Side-chain requirements of a nanobody modelled against a SnoaL-like protein

The site on this SnoaL-like domain-containing protein from Actinomycetes posed a mixed chemical problem. An acidic loop offered carboxylates and backbone groups for hydrogen bonding, while the neighbouring helices and strands presented nonpolar side chains bordered by charges of both signs. A single nanobody surface had to accommodate both. All structures and changes in binding described here came from computation, not experiment.

Target sequence: MSNKDVVAGFFAAGEADDVAAAIAHFAEDGVWIAAEGPEPGTTYRKPAMSELLTKLITVRKEYEAKGVKIAYGDLVEAGDKVYLEIVISLDGKVLDRSVDVFTVVDGRIAVKDVYRKA

Starting nanobody sequence: QVQLVESGGGLVQPGGSLRLSCAASGFTISDYHIGWFRQDPGKEREFVAALRRGSDPQAYADSVKGRFTISRDNAKNTLYLQMNNPKPEDTAVYYCARSDFGLPAYFYEAYSYWGQGTQVTVSS

A model of the two together, with the target as the first chain:
Amino acid sequence: MSNKDVVAGFFAAGEADDVAAAIAHFAEDGVWIAAEGPEPGTTYRKPAMSELLTKLITVRKEYEAKGVKIAYGDLVEAGDKVYLEIVISLDGKVLDRSVDVFTVVDGRIAVKDVYRKA
Amino acid sequence: QVQLVESGGGLVQPGGSLRLSCAASGFTISDYHIGWFRQDPGKEREFVAALRRGSDPQAYADSVKGRFTISRDNAKNTLYLQMNNPKPEDTAVYYCARSDFGLPAYFYEAYSYWGQGTQVTVSS
């Protein structure tokens, strides 16, 4: 299973609304670093990470009901890193652009680091 | 404790101006997406303007673009909304809000912390 396959599995579980399965892709000491908050960003560990993902799934559904489009780029693997561009738009207008940078070690996500275009 | 306290609301004449303030405590305002929403009774909160984390990209609702200006003073930890040339349809309760997670901050669902609001009334 490639590092890209690990990350793809995380997103597939999230698309299926399976929070437990999605978070199981993280190492036990893995972190999700948000774009917001004091440097380097608010850092979530597994229990808080599960709560965060639950909220994000709810917001995604509300956005999609309003016609918001979330476009995922191709996963790009470089060494222990996997990169993903995400573009969020409404009515053809870009609302947000971000890059997720995953660090994968021994088949688990050690870091999910979110960069948001200013 | 995270707190957002709006002030500066009141009665304003069409074509006049009013400046709203949002004093933030318990966090550094420039670390987060922070913005203004407004609400008529019985309606969903409507996006007005936001500043992204790290400051410079400003976003405005089409209905206020060119008339309202969002800004912040990092030394005072305060967000502002300058309302120039207000119209009767700008009458609403105005709320300051902070988003805690990395979704676009154009919709109220992305915000977790809210002030109690300040009433703006534009005379007709």
């Amino acid at each position: 299973m490639s590092n890209k396959d690990v990350v793809a599995g995380f997103f597939a579980a999230g698309e299926a609304d399976d929070v437990a399965a999605a978070i199981a892709h993280f190492a036990e000491d893995g972190v999700w670093i948000a774009a917001e908050g004091p440097e380097p960003g608010t850092t979530y560990r597994k229990p808080a990470m599960s709560e965060l993902l639950t909220k994000l799934i709810t917001v995604r559904k509300e956005y999609e009901a309003k016609g918001v489009k979330i476009a995922y780029g191709d996963l790009v693997e470089a060494g222990d890193k996997v990169y993903l561009e995400i573009v969020i738009s409404l009515d053809g207008k870009v609302l947000d652009r971000s890059v997720d940078v995953f660090t994968v070690v021994d088949g688990r996500i050690a870091v999910k680091d979110v960069y948001r275009k200013a | 404790q995270v707190q957002l306290v709006e002030s500066g609301g009141g009665l304003v004449q069409p074509g006049g101006s009013l400046r709203l303030s949002c004093a933030a405590s318990g966090f550094t305002i420039s670390d987060y997406h922070i913005g203004w929403f407004r609400q008529d009774p019985g309606k969903e909160r409507e996006f007005v303007a936001a500043l992204r984390r790290g400051s410079d990209p400003q976003a405005y609702a089409d209905s206020v673009k060119g008339r309202f200006t969002i800004s912040r003073d990092n030394a005072k930890n305060t967000l502002y909304l300058q309302m120039n040339n207000p119209k009767p349809e700008d009458t609403a309760v105005y709320y300051c809000a902070r988003s805690d997670f990395g979704l676009p901050a154009y919709f109220y669902e992305a915000y977790s912390y809210w002030g109690q609001g300040t009433q703006v009334t534009v005379s007709s």

Residues were numbered sequentially along each chain, without an antibody scheme. Initially, the binder's CDR1 and its CDR2 residue Arg53 met the target loop from Ala35 to Pro38, while CDR3 lay against target Leu52, Leu56, Val59, Tyr63, Ile88 and Leu95. All mutations were in the binder, and each mutant was built on and compared with the reference, the best design up to that point.

1. According to the prediction, the mutant with lysine in place of His33 and isoleucine in place of Tyr106 bound much like the reference. Lys33 in CDR1 added a backbone hydrogen bond to target Glu36, which histidine had only grazed, and Ile106 in CDR3 preserved the contact with target Leu95. The added bond brought no evident net benefit.

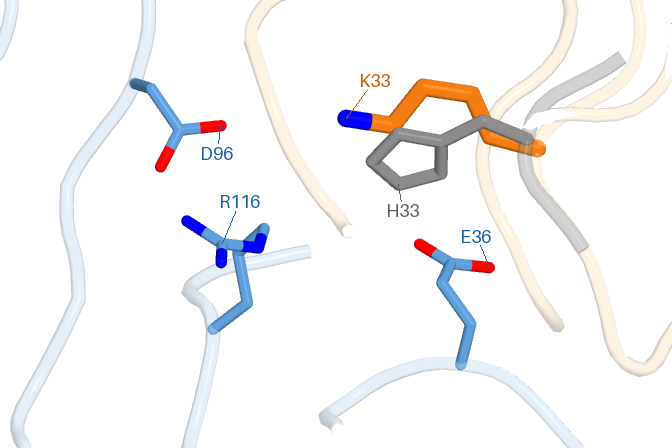
Lysine in place of His33 near target Glu36, Asp96 and Arg116, with the old side chain gray, the new one orange and target residues blue. These views use one predicted model apiece and draw its polar contacts as dashes; the text goes by what most predictions agree on, which may be fewer bonds.

2. Introduced together, serine in place of Asp31, threonine in place of Asp100 and phenylalanine in place of Tyr106 produced a large predicted loss in binding. The mutant could not be placed reliably on the target. Asp31 had rested against target Gly37 and Pro38, whereas Asp100 had been peripheral, but no single mutation could be blamed.

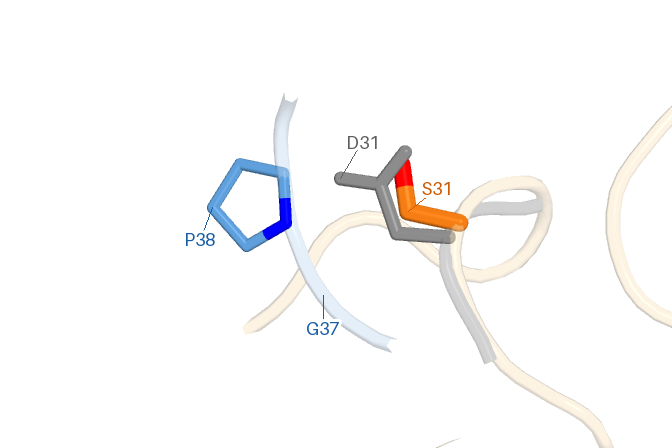
Serine in place of Asp31, overlaid on the reference pose, beside target Gly37 and Pro38.

3. When the binder carried glycine in place of Tyr106 and methionine in place of Tyr108, its predicted affinity held about steady. Neither new residue maintained a target contact, but the binder's Phe107 took over the packing on target Leu95. Both tyrosines therefore appeared dispensable.

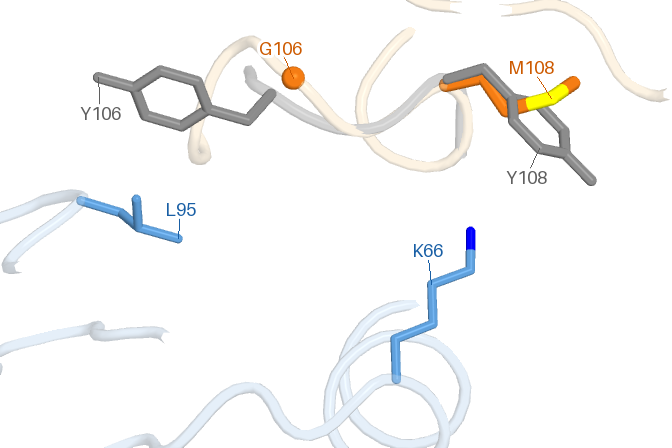
Glycine in place of Tyr106 and methionine in place of Tyr108, with target Lys66 and Leu95.

4. The mutant with threonine in place of Ile34, serine in place of Pro57 and valine in place of Pro104 was predicted to bind about as well as the reference. Position 34 stayed outside the interface, and Ser57 gave up target Ala118. Val104 lost target Asp96 but, being compact and nonpolar like proline, still fitted against target Tyr63, Ile88 and Leu95.

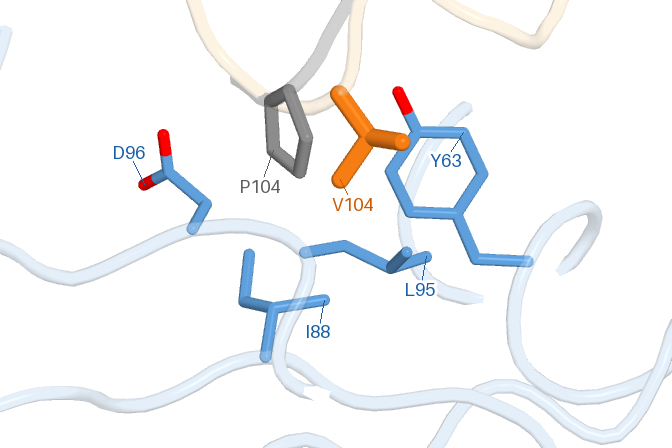
Valine in place of Pro104 among target Tyr63, Ile88, Leu95 and Asp96.

5. Lysine in place of Tyr32, histidine in place of Arg53 and phenylalanine in place of Tyr106 together lowered predicted binding. No dependable pose emerged. Tyr32 had covered target Glu36 and Gly37, and Arg53 had hydrogen-bonded to the backbone of target Ala35 and Gly37, so the hold on this loop may have suffered.

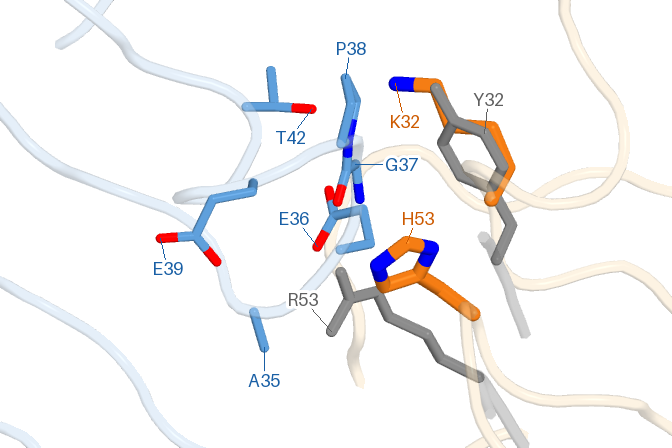
Histidine in place of Arg53 and lysine in place of Tyr32, by the target loop from Ala35 to Glu39.

6. With phenylalanine in place of Arg53, glutamine in place of Leu103 and phenylalanine in place of Ala110, predicted affinity fell steeply. The binding geometry was again uncertain. A phenyl ring cannot donate arginine's hydrogen bonds, which offered one explanation, although altered packing at Leu103 or added bulk at position 110 could have contributed.

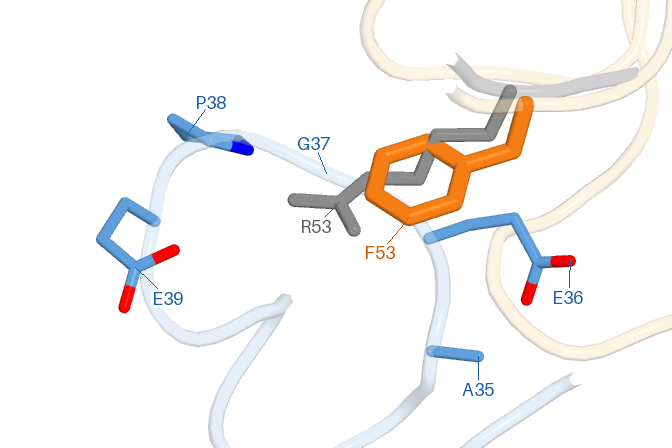
Phenylalanine in place of Arg53, overlaid on the reference pose, by target Ala35, Glu36 and Gly37.

7. According to the prediction, the mutant with tryptophan in place of Tyr32 and threonine in place of His33 bound far better, and it became the reference. The larger indole kept target Glu36 and Gly37 and extended to Pro38. Thr33 hydrogen-bonded to target Glu36 through both backbone and side chain, its hydroxyl being a suitable partner for an acidic residue. Together they probably secured the loop more firmly.

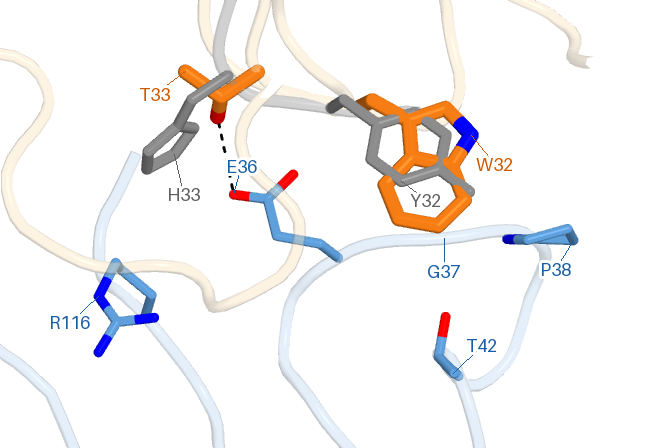
Tryptophan in place of Tyr32 and threonine in place of His33, with target Glu36, Gly37 and Pro38.

8. Introducing histidine in place of Trp32 and tryptophan in place of Phe107 produced a loss in predicted binding. The smaller His32 no longer reached target Pro38, while Trp107 gained target Val59 but left Lys66 and Leu95. Other CDR3 packing also receded, and new hydrogen bonds from that loop apparently did not compensate.

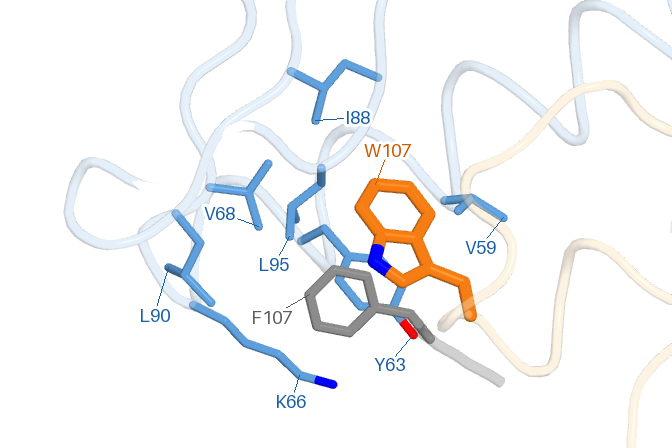
Tryptophan in place of Phe107 near target Val59, Tyr63, Lys66, Val68 and Leu95.

9. When the binder carried arginine in place of Gly54, glycine in place of Asp56 and valine in place of Pro104, its predicted affinity rose, and this mutant became the reference. Arg54 formed a salt bridge with target Glu39, Gly56 remained out of contact, and Val104 kept the nonpolar packing of proline. Since valine had featured in the neutral mutant 4, a more positive CDR2 near the acidic loop was a plausible, unproven cause.

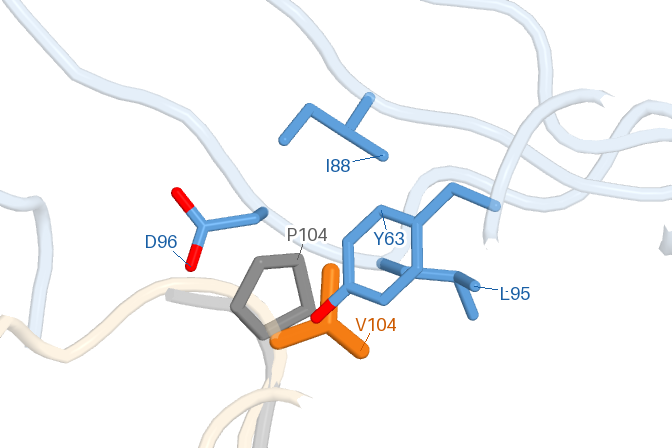
Valine in place of Pro104, with target Tyr63, Ile88, Leu95 and Asp96.

10. The mutant with proline in place of Ser99 and isoleucine in place of Val104 was predicted to bind more weakly. Pro99 settled against target Glu36, and Ile104 retained valine's partners. However, the binder's Trp32 lost target Pro38 and its Phe101 lost a backbone bond to target Arg116, suggesting that rigidity or extra bulk had shifted the loops.

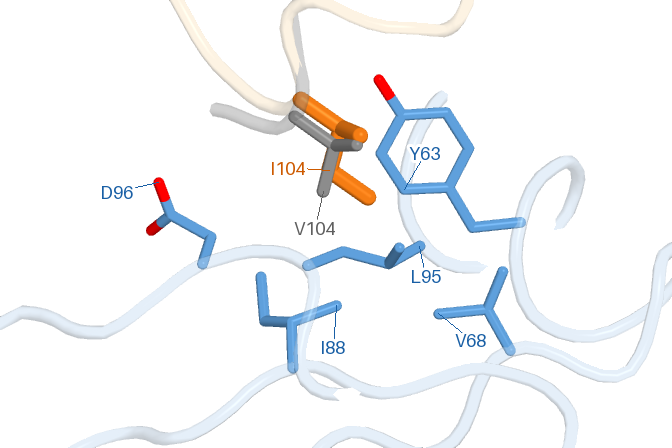
Isoleucine in place of Val104 among target Tyr63, Ile88 and Leu95.

11. Glutamine in place of Leu103 and proline in place of Tyr108 produced no net change in predicted binding. Leucine's packing on target Leu56 and Val59 gave way to glancing contacts, while the binder's Phe107 regained target Lys66. Position 108 had scarcely participated. This tolerance made glutamine a less likely culprit in mutant 6.

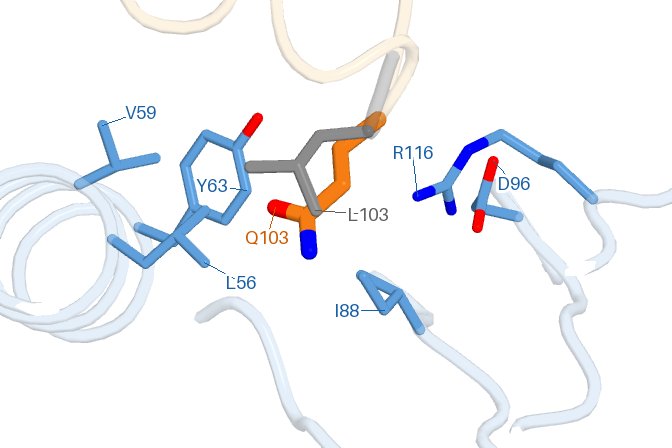
Glutamine in place of Leu103 near target Leu56, Val59 and Tyr63.

12. With leucine in place of Asp31 and histidine in place of Thr33, predicted affinity dropped sharply. Leu31 kept the backbone bond to target Gly37, but neither it nor the binder's Trp32 retained target Pro38. His33 forfeited threonine's hydrogen bonds to target Glu36. Much of the grip established in mutant 7 thus seemed undone.

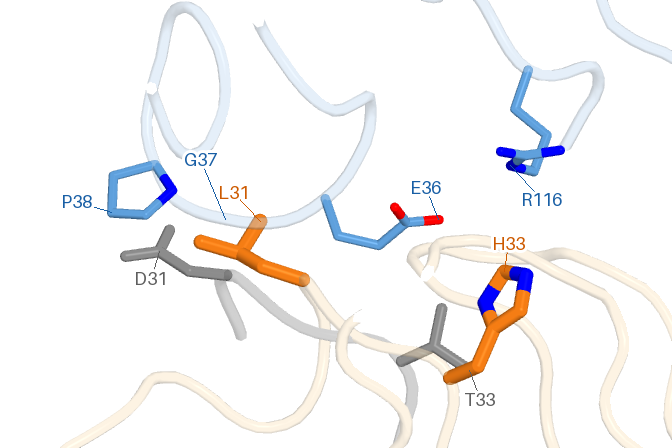
Leucine in place of Asp31 and histidine in place of Thr33, with target Glu36, Gly37 and Pro38.

13. According to the prediction, the mutant with tyrosine in place of Trp32, serine in place of Pro57 and isoleucine in place of Phe101 roughly matched the reference. Tyr32 lost target Pro38, Ser57 only brushed target Ala118, and Ile101 kept target Leu56 while losing Leu52 and Val59. Tolerance of tyrosine hinted that Thr33 had mattered more than Trp32 in mutant 7.

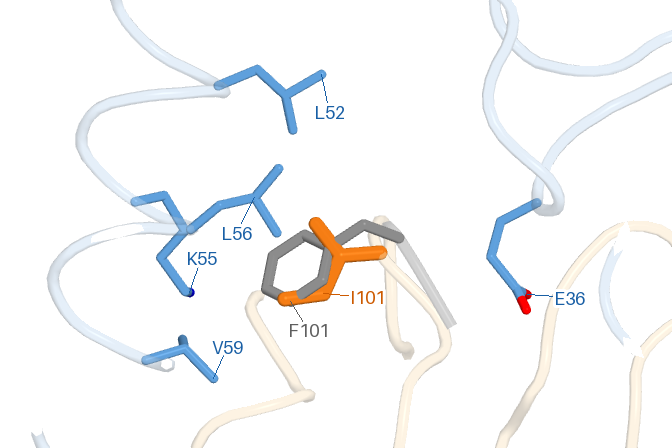
Isoleucine in place of Phe101 near target Leu52, Leu56 and Val59.

14. Introduced together, asparagine in place of Arg54, tyrosine in place of Phe101 and tryptophan in place of Gly102 reduced predicted binding. Asn54 lacked the salt bridge to target Glu39, and Tyr101 exchanged target Val59 for Lys55. Trp102 lay against target Arg116 and took over the backbone bond from position 101. Lost charge or crowding could each have been responsible.

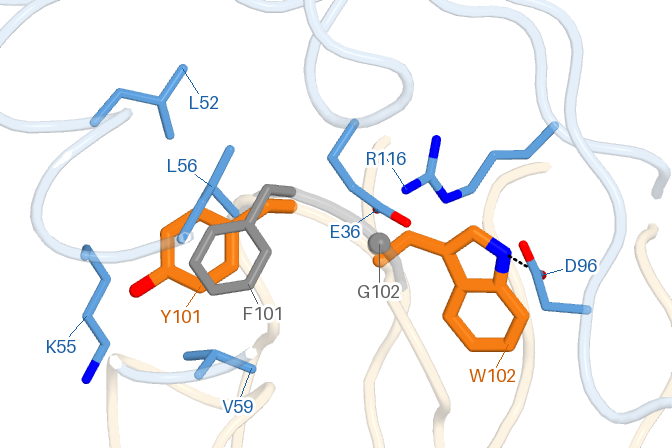
Tyrosine in place of Phe101 and tryptophan in place of Gly102, with target Leu52, Lys55, Leu56 and Arg116.

15. When the binder carried alanine in place of Pro57 and valine in place of Ala105, its predicted affinity rose, making this the reference. Ala57 kept target Ala118, which the binder's Arg52 now also reached, but Val105 made no stable contact and Arg54 lost its salt bridge. These contacts did not readily explain the gain.

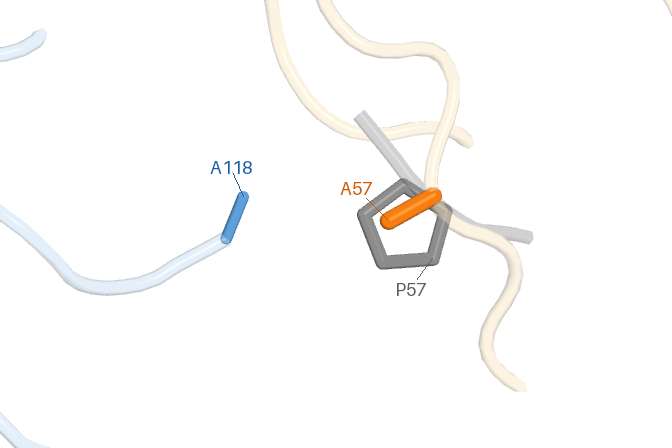
Alanine in place of Pro57 beside target Ala118.

16. The mutant with glycine in place of Arg52 and tyrosine in place of Arg53 was predicted to bind far worse. Gly52 abandoned the salt bridge to target Asp96, and Tyr53 bonded to the backbone of target Arg116 instead of Gly37. Although the binder's Arg54 re-engaged the acidic loop, Trp32 and Thr33 lost some of their hold, suggesting that the original arginines helped position CDR1.

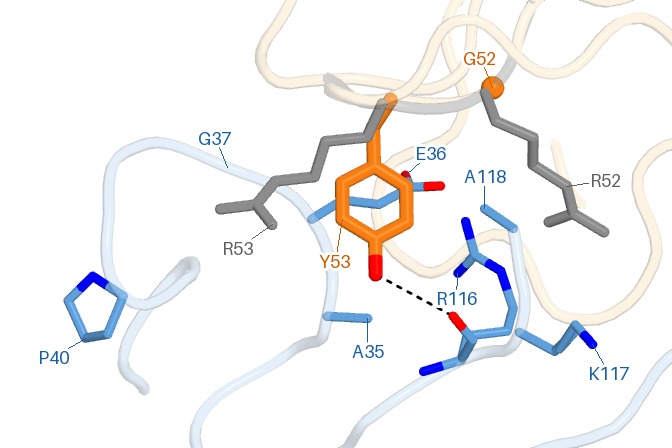
Glycine in place of Arg52 and tyrosine in place of Arg53, with target Glu36, Gly37, Arg116 and Ala118.

17. Serine in place of Phe101, tyrosine in place of Leu103 and tyrosine in place of Phe107 produced a predicted loss in binding. Tyr107 preserved its partners, but Ser101 left target Leu52 and Leu56, and Tyr103 traded its helix packing for target Arg116. New backbone bonds apparently could not offset uncovering this nonpolar surface from both positions.

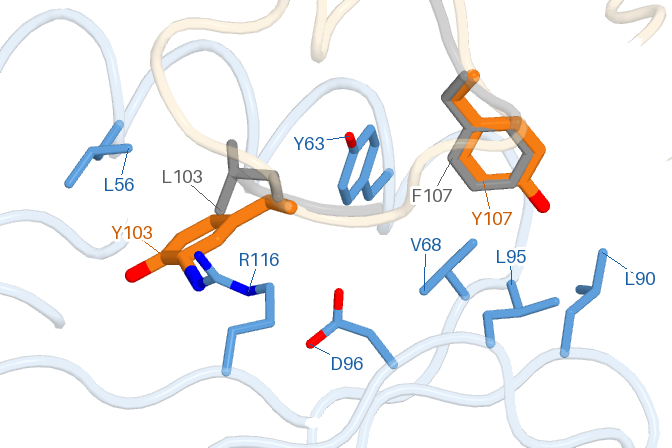
Tyrosine in place of both Leu103 and Phe107, with target Leu56, Tyr63, Val68, Leu95 and Arg116.

18. With tyrosine in place of both Leu103 and Val104, predicted affinity fell greatly. Tyr103 lost target Val59 and Tyr63. Tyr104 reached target Val59 but lost Leu95 and the backbone bond to Tyr63. Two adjacent rings were probably too bulky for space that had accommodated aliphatic side chains.

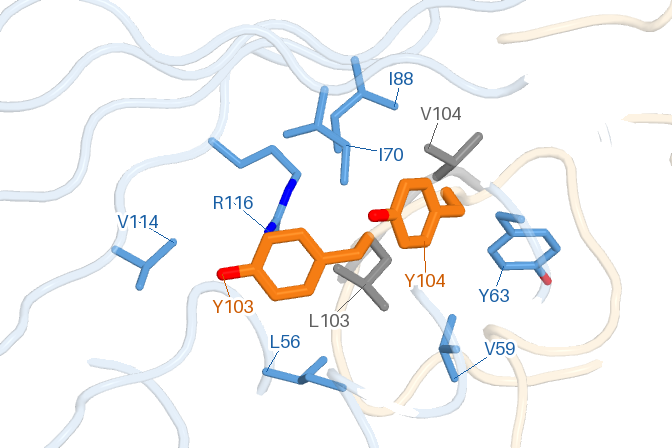
Tyrosine in place of both Leu103 and Val104, with target Leu56, Val59, Tyr63, Ile88 and Arg116.

Mutant 15 was the best design overall, with a confidently modelled interface and far stronger predicted binding than the starting nanobody. It carried Trp32, Thr33, Arg54, Gly56, Ala57, Val104 and Val105.

Final nanobody sequence: QVQLVESGGGLVQPGGSLRLSCAASGFTISDWTIGWFRQDPGKEREFVAALRRRSGAQAYADSVKGRFTISRDNAKNTLYLQMNNPKPEDTAVYYCARSDFGLVVYFYEAYSYWGQGTQVTVSS

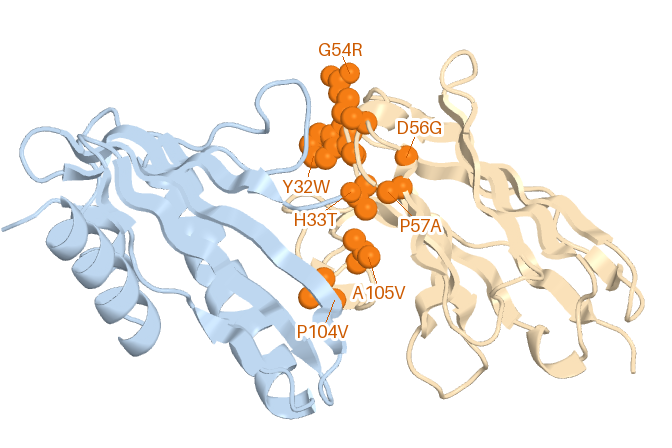
The final complex, with the target pale blue, the binder pale orange and side chains that differ from the start as orange spheres.

The predictions favored a binder that held both parts of the site. At the target's acidic loop, they favored Asp31 against Gly37 and Pro38, tryptophan or tyrosine at binder position 32, and the small hydroxyl-bearing Thr33 bonded to Glu36. In CDR2, they favored Arg52 paired with target Asp96 and Arg53 bonded to the loop backbone. Across the target's helices and strands, they favored a nonpolar residue at binder position 101, leucine at 103 (although glutamine was tolerated), compact valine or proline at 104, and phenylalanine at 107. Binder positions 106 and 108 appeared permissive. Because mutations came in groups, individual preferences remained inferences, but the predictions argued against replacing Asp31, Arg52 or Arg53, returning to histidine at 33, and placing large rings at positions 102 to 104.